The target is the C-terminal domain of the RNA polymerase alpha chain from Mucilaginibacter. In bacteria, this small domain helps the polymerase contact promoter DNA and transcription activators. The site is mostly helical, with a hydrophobic patch lying beside a polar stretch that carries both positive and negative charges.

Target sequence: MESAKNDILLIPIEKLKLSSGCIANMKDLEICSLQDFINKGWQRILEMEDFDYIKFNEVIRYLNSNGLVYLLEKKD

The binder is an antibody Fv, made of a heavy and a light variable domain.

Starting design: VH: EVQLVESGGGLVQPGGSLRLSCAASGYTFLFYFAHWVRQAPGKGLEWIGGIMAFLSFQIFSPKFKGRFTISADTSKNTAYLQMNSLRAEDTAVYYCARMNDDGGLLYWGQGTLVTVSS VL: DIQMTQSPSSLSASVGDRVTITCRASSSELYLDVHWYQQKPGKAPKLLIYSTSKLESGVPSRFSGSRSGTDFTLTISSLQPEDFATYYCQQDHQNITFGQGTKVEIK

Nothing here has been tested at the bench: all structures and binding effects are model predictions. Numbering runs sequentially along each chain, without an antibody scheme. Binder residues are labelled heavy or light, and the rest belong to the target.

At the start, heavy CDR-H2 covers the target's hydrophobic W42, L46, F56 and I60, while heavy CDR-H1 lies along N57 and R61. Heavy CDR-H3 reaches I54 and R61, and the light chain touches A24 and I54. Each trial makes a substitution in the best design so far and is compared with it.

The first trial is heavy L55D, in CDR-H2, where the leucine rests against W42 and F56. The variant is predicted to bind worse, so the leucine stays. The aspartate still meets W42 but loses F56, and elsewhere the backbone hydrogen bond from heavy F31 to N57 disappears. A carboxylate probably pays to shed its water beside these aromatic rings and gets little back.

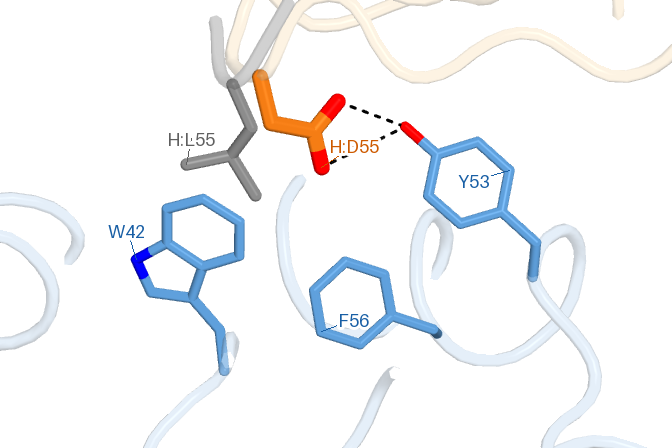
Heavy L55D beside the target's W42, Y53 and F56, with the old side chain in gray, the new one in orange and target residues in blue. These views use one predicted model apiece and draw its polar contacts as dashes; the text follows the consensus of the predictions, so the two can differ.

Heavy F31L changes a CDR-H1 phenylalanine that lies against I60, N64 and V69 and bonds to N57 through its backbone. This substitution is predicted to improve binding, and it is carried forward. The leucine gives up that packing, and its backbone hydrogen bond moves to R61. Heavy Y32 also gains a hydrogen bond to R61, and heavy W47 comes up against Y53. The smaller side chain may let the loop settle differently, since its own contacts hardly explain the gain.

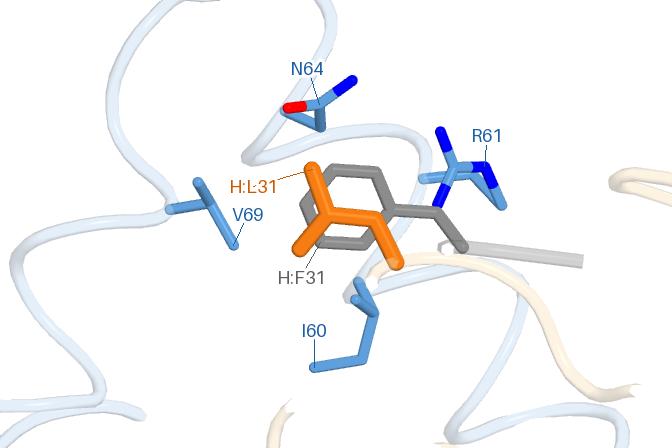
Heavy F31L with the target's I60, R61, N64 and V69.

In CDR-L3, light Q94 leans on D52 and makes a backbone hydrogen bond to it. The trial of light Q94G is strongly disfavored by the calculation. Glycine only grazes D52 and Y53, the bond is gone, and the new contacts of heavy Y32 and heavy W47 vanish too. One possibility is that, in this design, a more flexible loop fails to hold its backbone against D52.

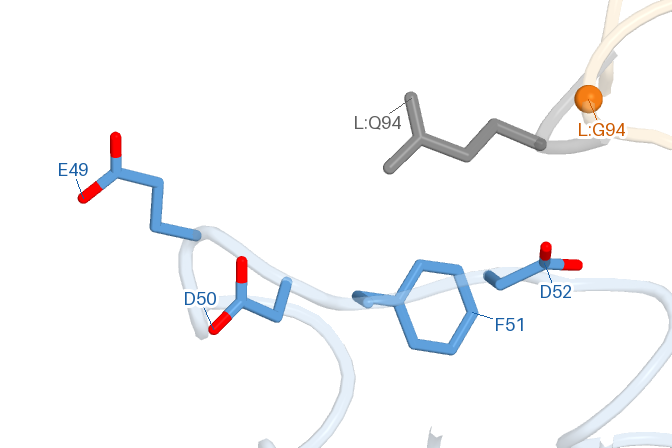
Light Q94G with the target's E49, D50, F51 and D52.

Light Y31, in CDR-L1, lays its ring across S20, G21 and A24. With light Y31S, the design is predicted to bind much worse. Serine just brushes G21, and heavy L31 and heavy Y32 lose their hydrogen bonds to R61. Small target residues leave an open surface that a flat ring can cover, and serine seems too short for the job.

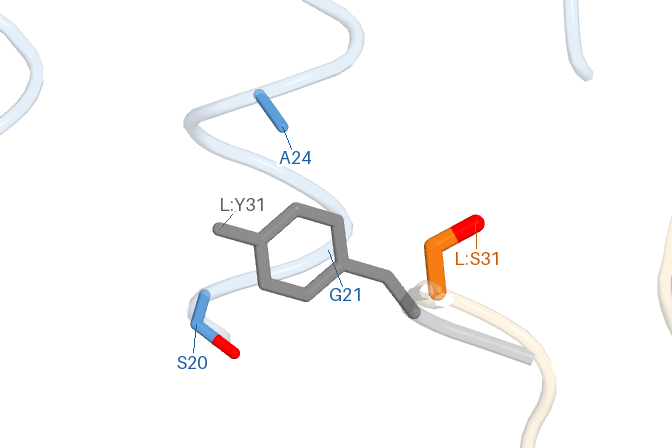
Light Y31S with the target's S20, G21 and A24.

Light Y31W puts a larger ring in place of the tyrosine on that same surface. Predicted binding is about the same, and the tyrosine is kept. Tryptophan covers S20, G21 and A24 as well. This suggests that a broad aromatic face matters more here than the tyrosine hydroxyl, and that extra ring area adds little.

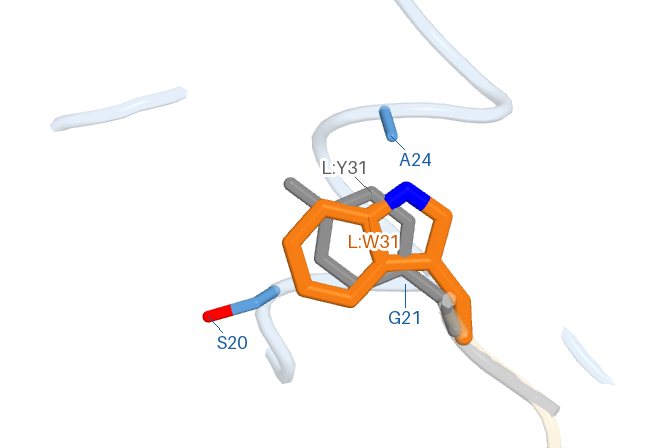
Light Y31W with the target's S20, G21 and A24.

Light Y31D trades the ring over S20, G21 and A24 for a short acidic side chain. By the model, this version is less likely to bind. Aspartate makes no lasting contact with the target, so lost coverage is again the likely cause. The contacts do not explain why the penalty is milder than with serine.

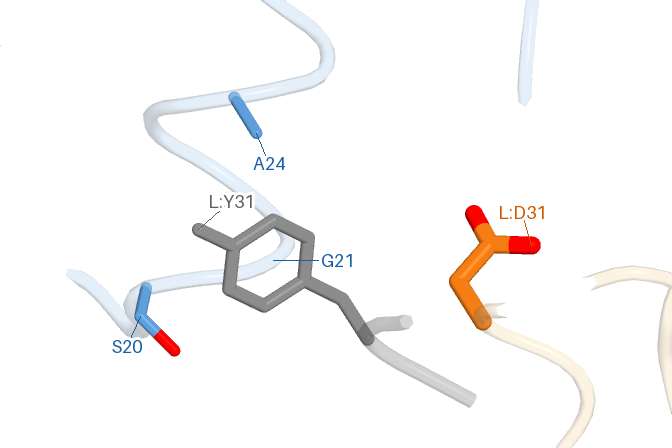
Light Y31D with the target's S20, G21 and A24.

Light Y31V replaces the same tyrosine with a compact, branched hydrocarbon. It is predicted to diminish binding, and light Y31 remains. Valine also fails to stay in touch with the target. Being hydrophobic is apparently not enough: of the residues tried here, only the aromatic ones span the patch.

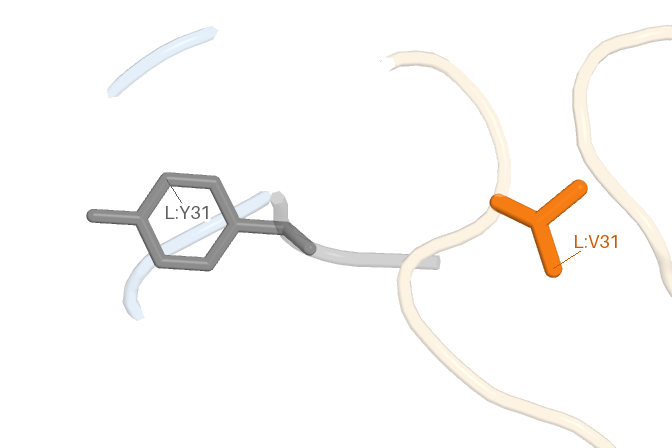
Light Y31V, with the old binder overlaid on the new pose and no target residue near enough to be drawn.

Heavy D101, in CDR-H3, sits against R61 and forms a salt bridge with it. Reversing the charge with heavy D101K is predicted to impair binding severely, and the aspartate stays. The lysine holds R61 only through a backbone hydrogen bond, while heavy L31 and heavy Y32 both lose their bonds to that arginine. Placing one positive charge beside another probably unsettles this whole polar cluster.

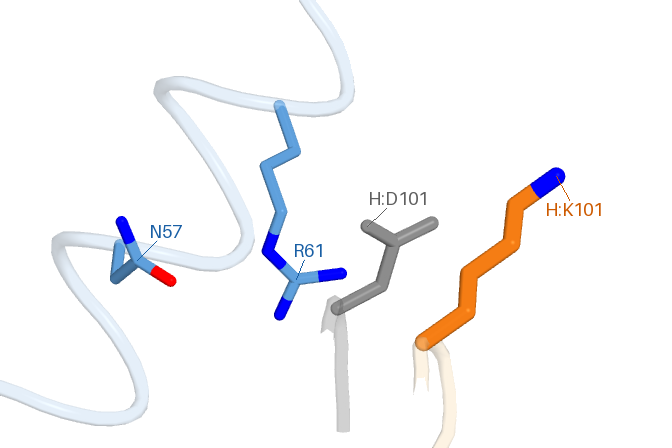
Heavy D101K with the target's N57 and R61.

Light I96, in CDR-L3, makes only glancing contact with Y53 and I54. The light I96F variant is far less likely to bind, by the model, and is set aside. The phenylalanine does press against both residues, but heavy L31 and heavy Y32 let go of R61, and heavy M52 shifts from I60 toward F56. The ring may wedge the partners into a poorer arrangement, which would show how added local contact can cost the wider interface.

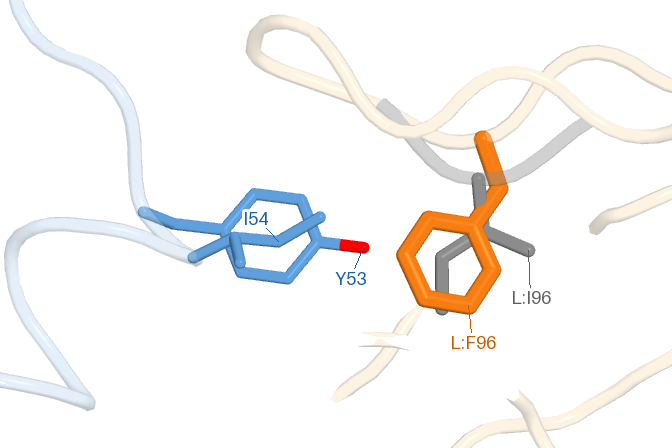
Light I96F with the target's Y53 and I54.

Heavy G103N adds a side chain to a CDR-H3 glycine that scarcely reaches I54. The calculation favors it, and it joins heavy F31L in the best design so far. The asparagine rests on I54 and hydrogen bonds to both E58 and R61. An amide can donate and accept hydrogen bonds, which likely suits a spot between an acid and a base. The surroundings adjust as well: heavy L31 moves its backbone bond back to N57, and heavy Y32 loses its bond to R61.

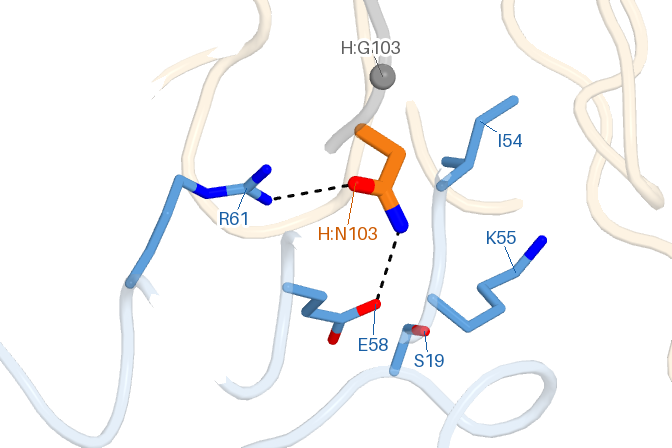
Heavy G103N with the target's S19, I54, K55, E58 and R61.

In this design, heavy M52 of CDR-H2 nestles against F56 and N57. The next trial, heavy M52L, is predicted to bind worse. Leucine only skims F56, N57 and I60, and nearby heavy F57 slips away from W42 and F56 toward F51. Methionine's long, unbranched chain seems to reach where a branched one of similar size cannot.

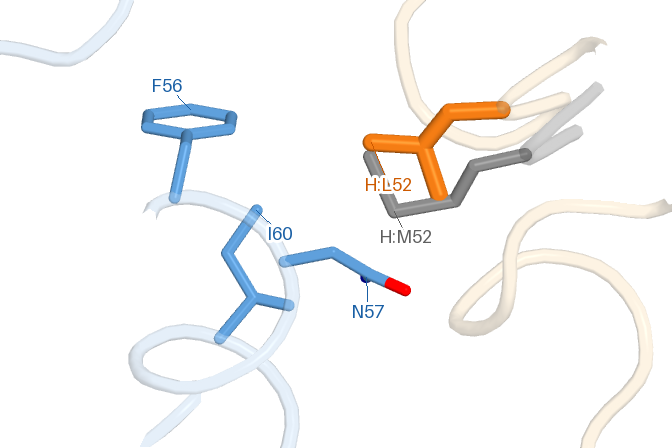
Heavy M52L with the target's F56, N57 and I60.

Light Q94G is now tried with heavy N103 in place, again removing the glutamine that leans on and bonds to D52. This time the model predicts essentially no change in binding, and the glutamine is retained. The glycine keeps the backbone hydrogen bond to D52, which it lost in the earlier design. That bond may matter more than the side chain, with heavy N103 perhaps steadying the pose enough to preserve it.

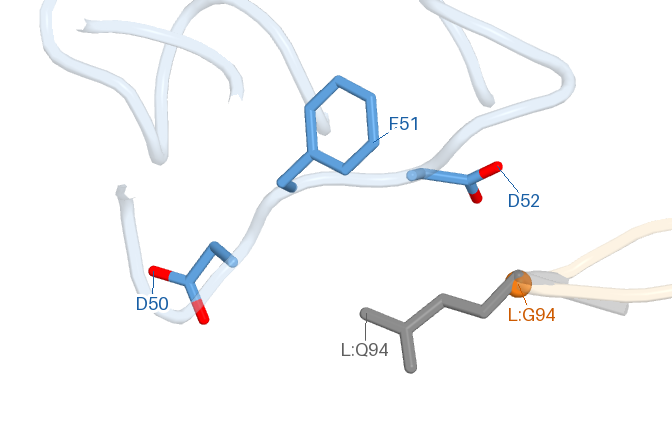
Light Q94G with the target's D50, F51 and D52.

Heavy M52N puts a short polar residue where the methionine meets F56 and N57. The calculation disfavors it by a wide margin, so methionine stays. Asparagine has just a faint contact with N57, and heavy F57 again leaves W42 and F56. Heavy D101 regains a salt bridge with R61, without rescuing the design. Both replacements suggest that this position needs reach, and the larger loss here points to a need for nonpolar character too.

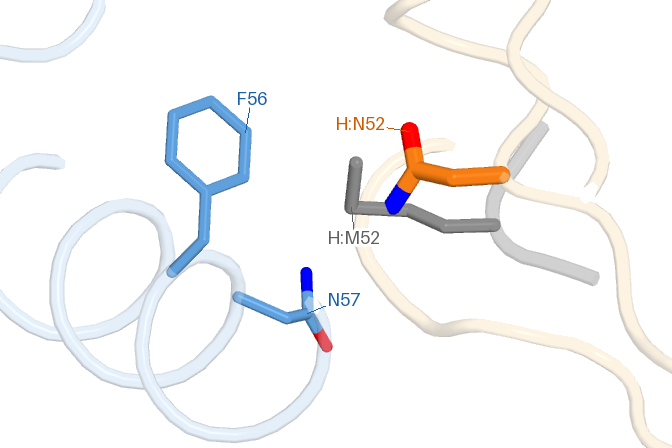
Heavy M52N with the target's F56 and N57.

Heavy N103Y swaps in a large ring for the asparagine that touches I54 and bonds to E58 and R61. The result is predicted to bind far worse. Tyrosine finds no stable contact with the target, and heavy N100 loses its backbone hydrogen bond to R61. The ring is probably too bulky to sit where the amide did.

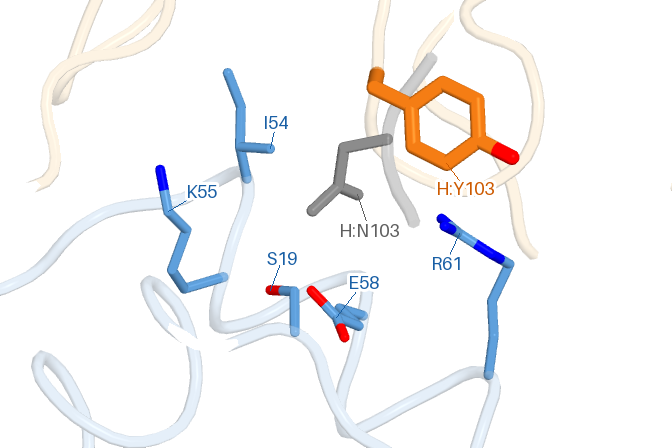
Heavy N103Y with the target's S19, I54, K55, E58 and R61.

Heavy N103V replaces that same hydrogen-bonding asparagine with a nonpolar residue of similar size. It is predicted to impair binding, and the asparagine is kept. Valine fits against S19 and E58, but its side chain cannot hydrogen bond to E58 or R61. Taken with glycine and tyrosine, this suggests that the position needs both modest size and polar groups.

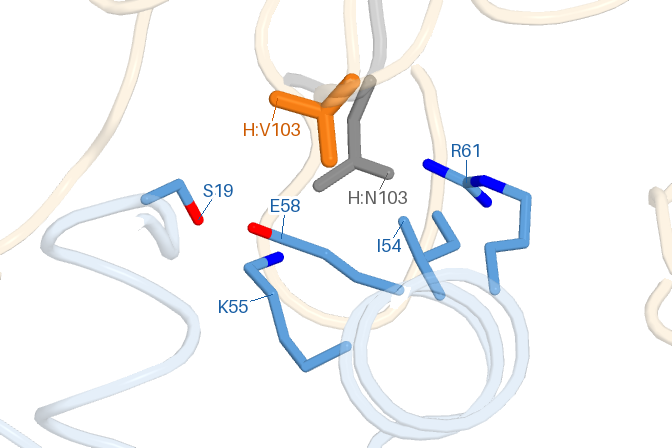
Heavy N103V with the target's S19, I54, K55, E58 and R61.

Light D92, in CDR-L3, holds K55 with a salt bridge and a backbone hydrogen bond. Lengthening it with light D92E leaves predicted binding roughly unchanged, so the aspartate stays. Glutamate preserves both interactions and also touches I54. The flexible lysine can presumably meet either acid, and the added contact brings no clear benefit.

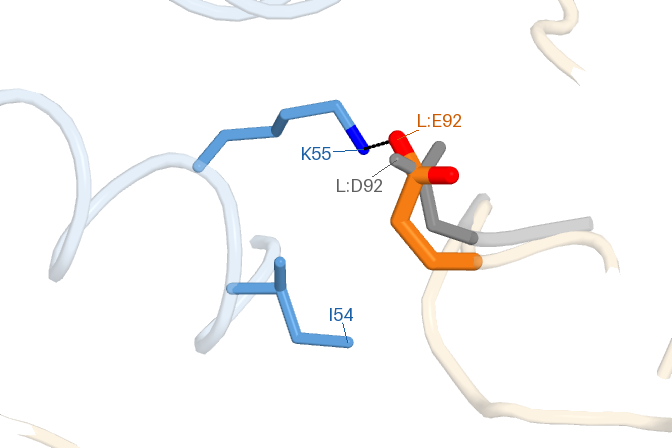
Light D92E with the target's I54 and K55.

The best design overall carries heavy F31L + heavy G103N. It is predicted to bind far better than the starting design, and the model is confident in its interface.

Final design: VH: EVQLVESGGGLVQPGGSLRLSCAASGYTFLLYFAHWVRQAPGKGLEWIGGIMAFLSFQIFSPKFKGRFTISADTSKNTAYLQMNSLRAEDTAVYYCARMNDDNGLLYWGQGTLVTVSS VL: DIQMTQSPSSLSASVGDRVTITCRASSSELYLDVHWYQQKPGKAPKLLIYSTSKLESGVPSRFSGSRSGTDFTLTISSLQPEDFATYYCQQDHQNITFGQGTKVEIK

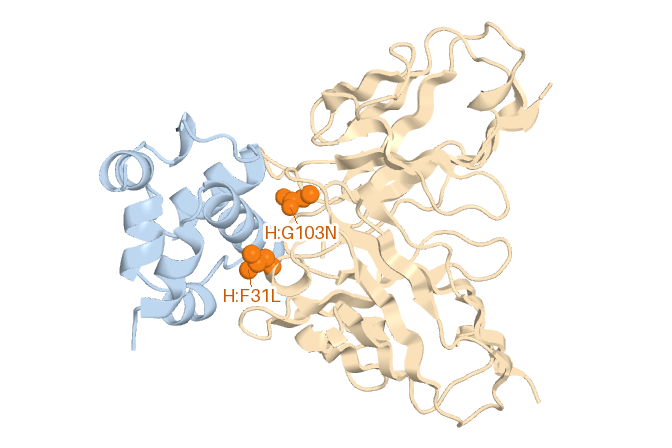
The whole final complex, with the target in pale blue, the binder in pale orange and the side chains that differ from the start as orange spheres.

The predictions favor a binder that matches each part of this site with its own chemistry. The hydrophobic patch around W42 and F56 is covered by heavy M52, heavy L55 and heavy F57, with methionine preferred at heavy 52 and leucine over aspartate at heavy 55. The polar stretch favors a small amide at heavy 103 to link E58 and R61, and leucine over phenylalanine at heavy 31. Aspartate is preferred to lysine at heavy 101, although the final design shows only a backbone bond from there to R61. On the light chain, the predictions favor tyrosine or tryptophan at light 31 over S20 and A24, either acid at light 92 facing K55, and a backbone at light 94 that stays bonded to D52.

The calculations argue against short polar or charged residues on the hydrophobic patch, a positive charge beside R61, small side chains at light 31, and bulky rings at light 96 or heavy 103. They also show that a substitution tolerated in one design can be costly in another, so each needs judging in the design that will carry it.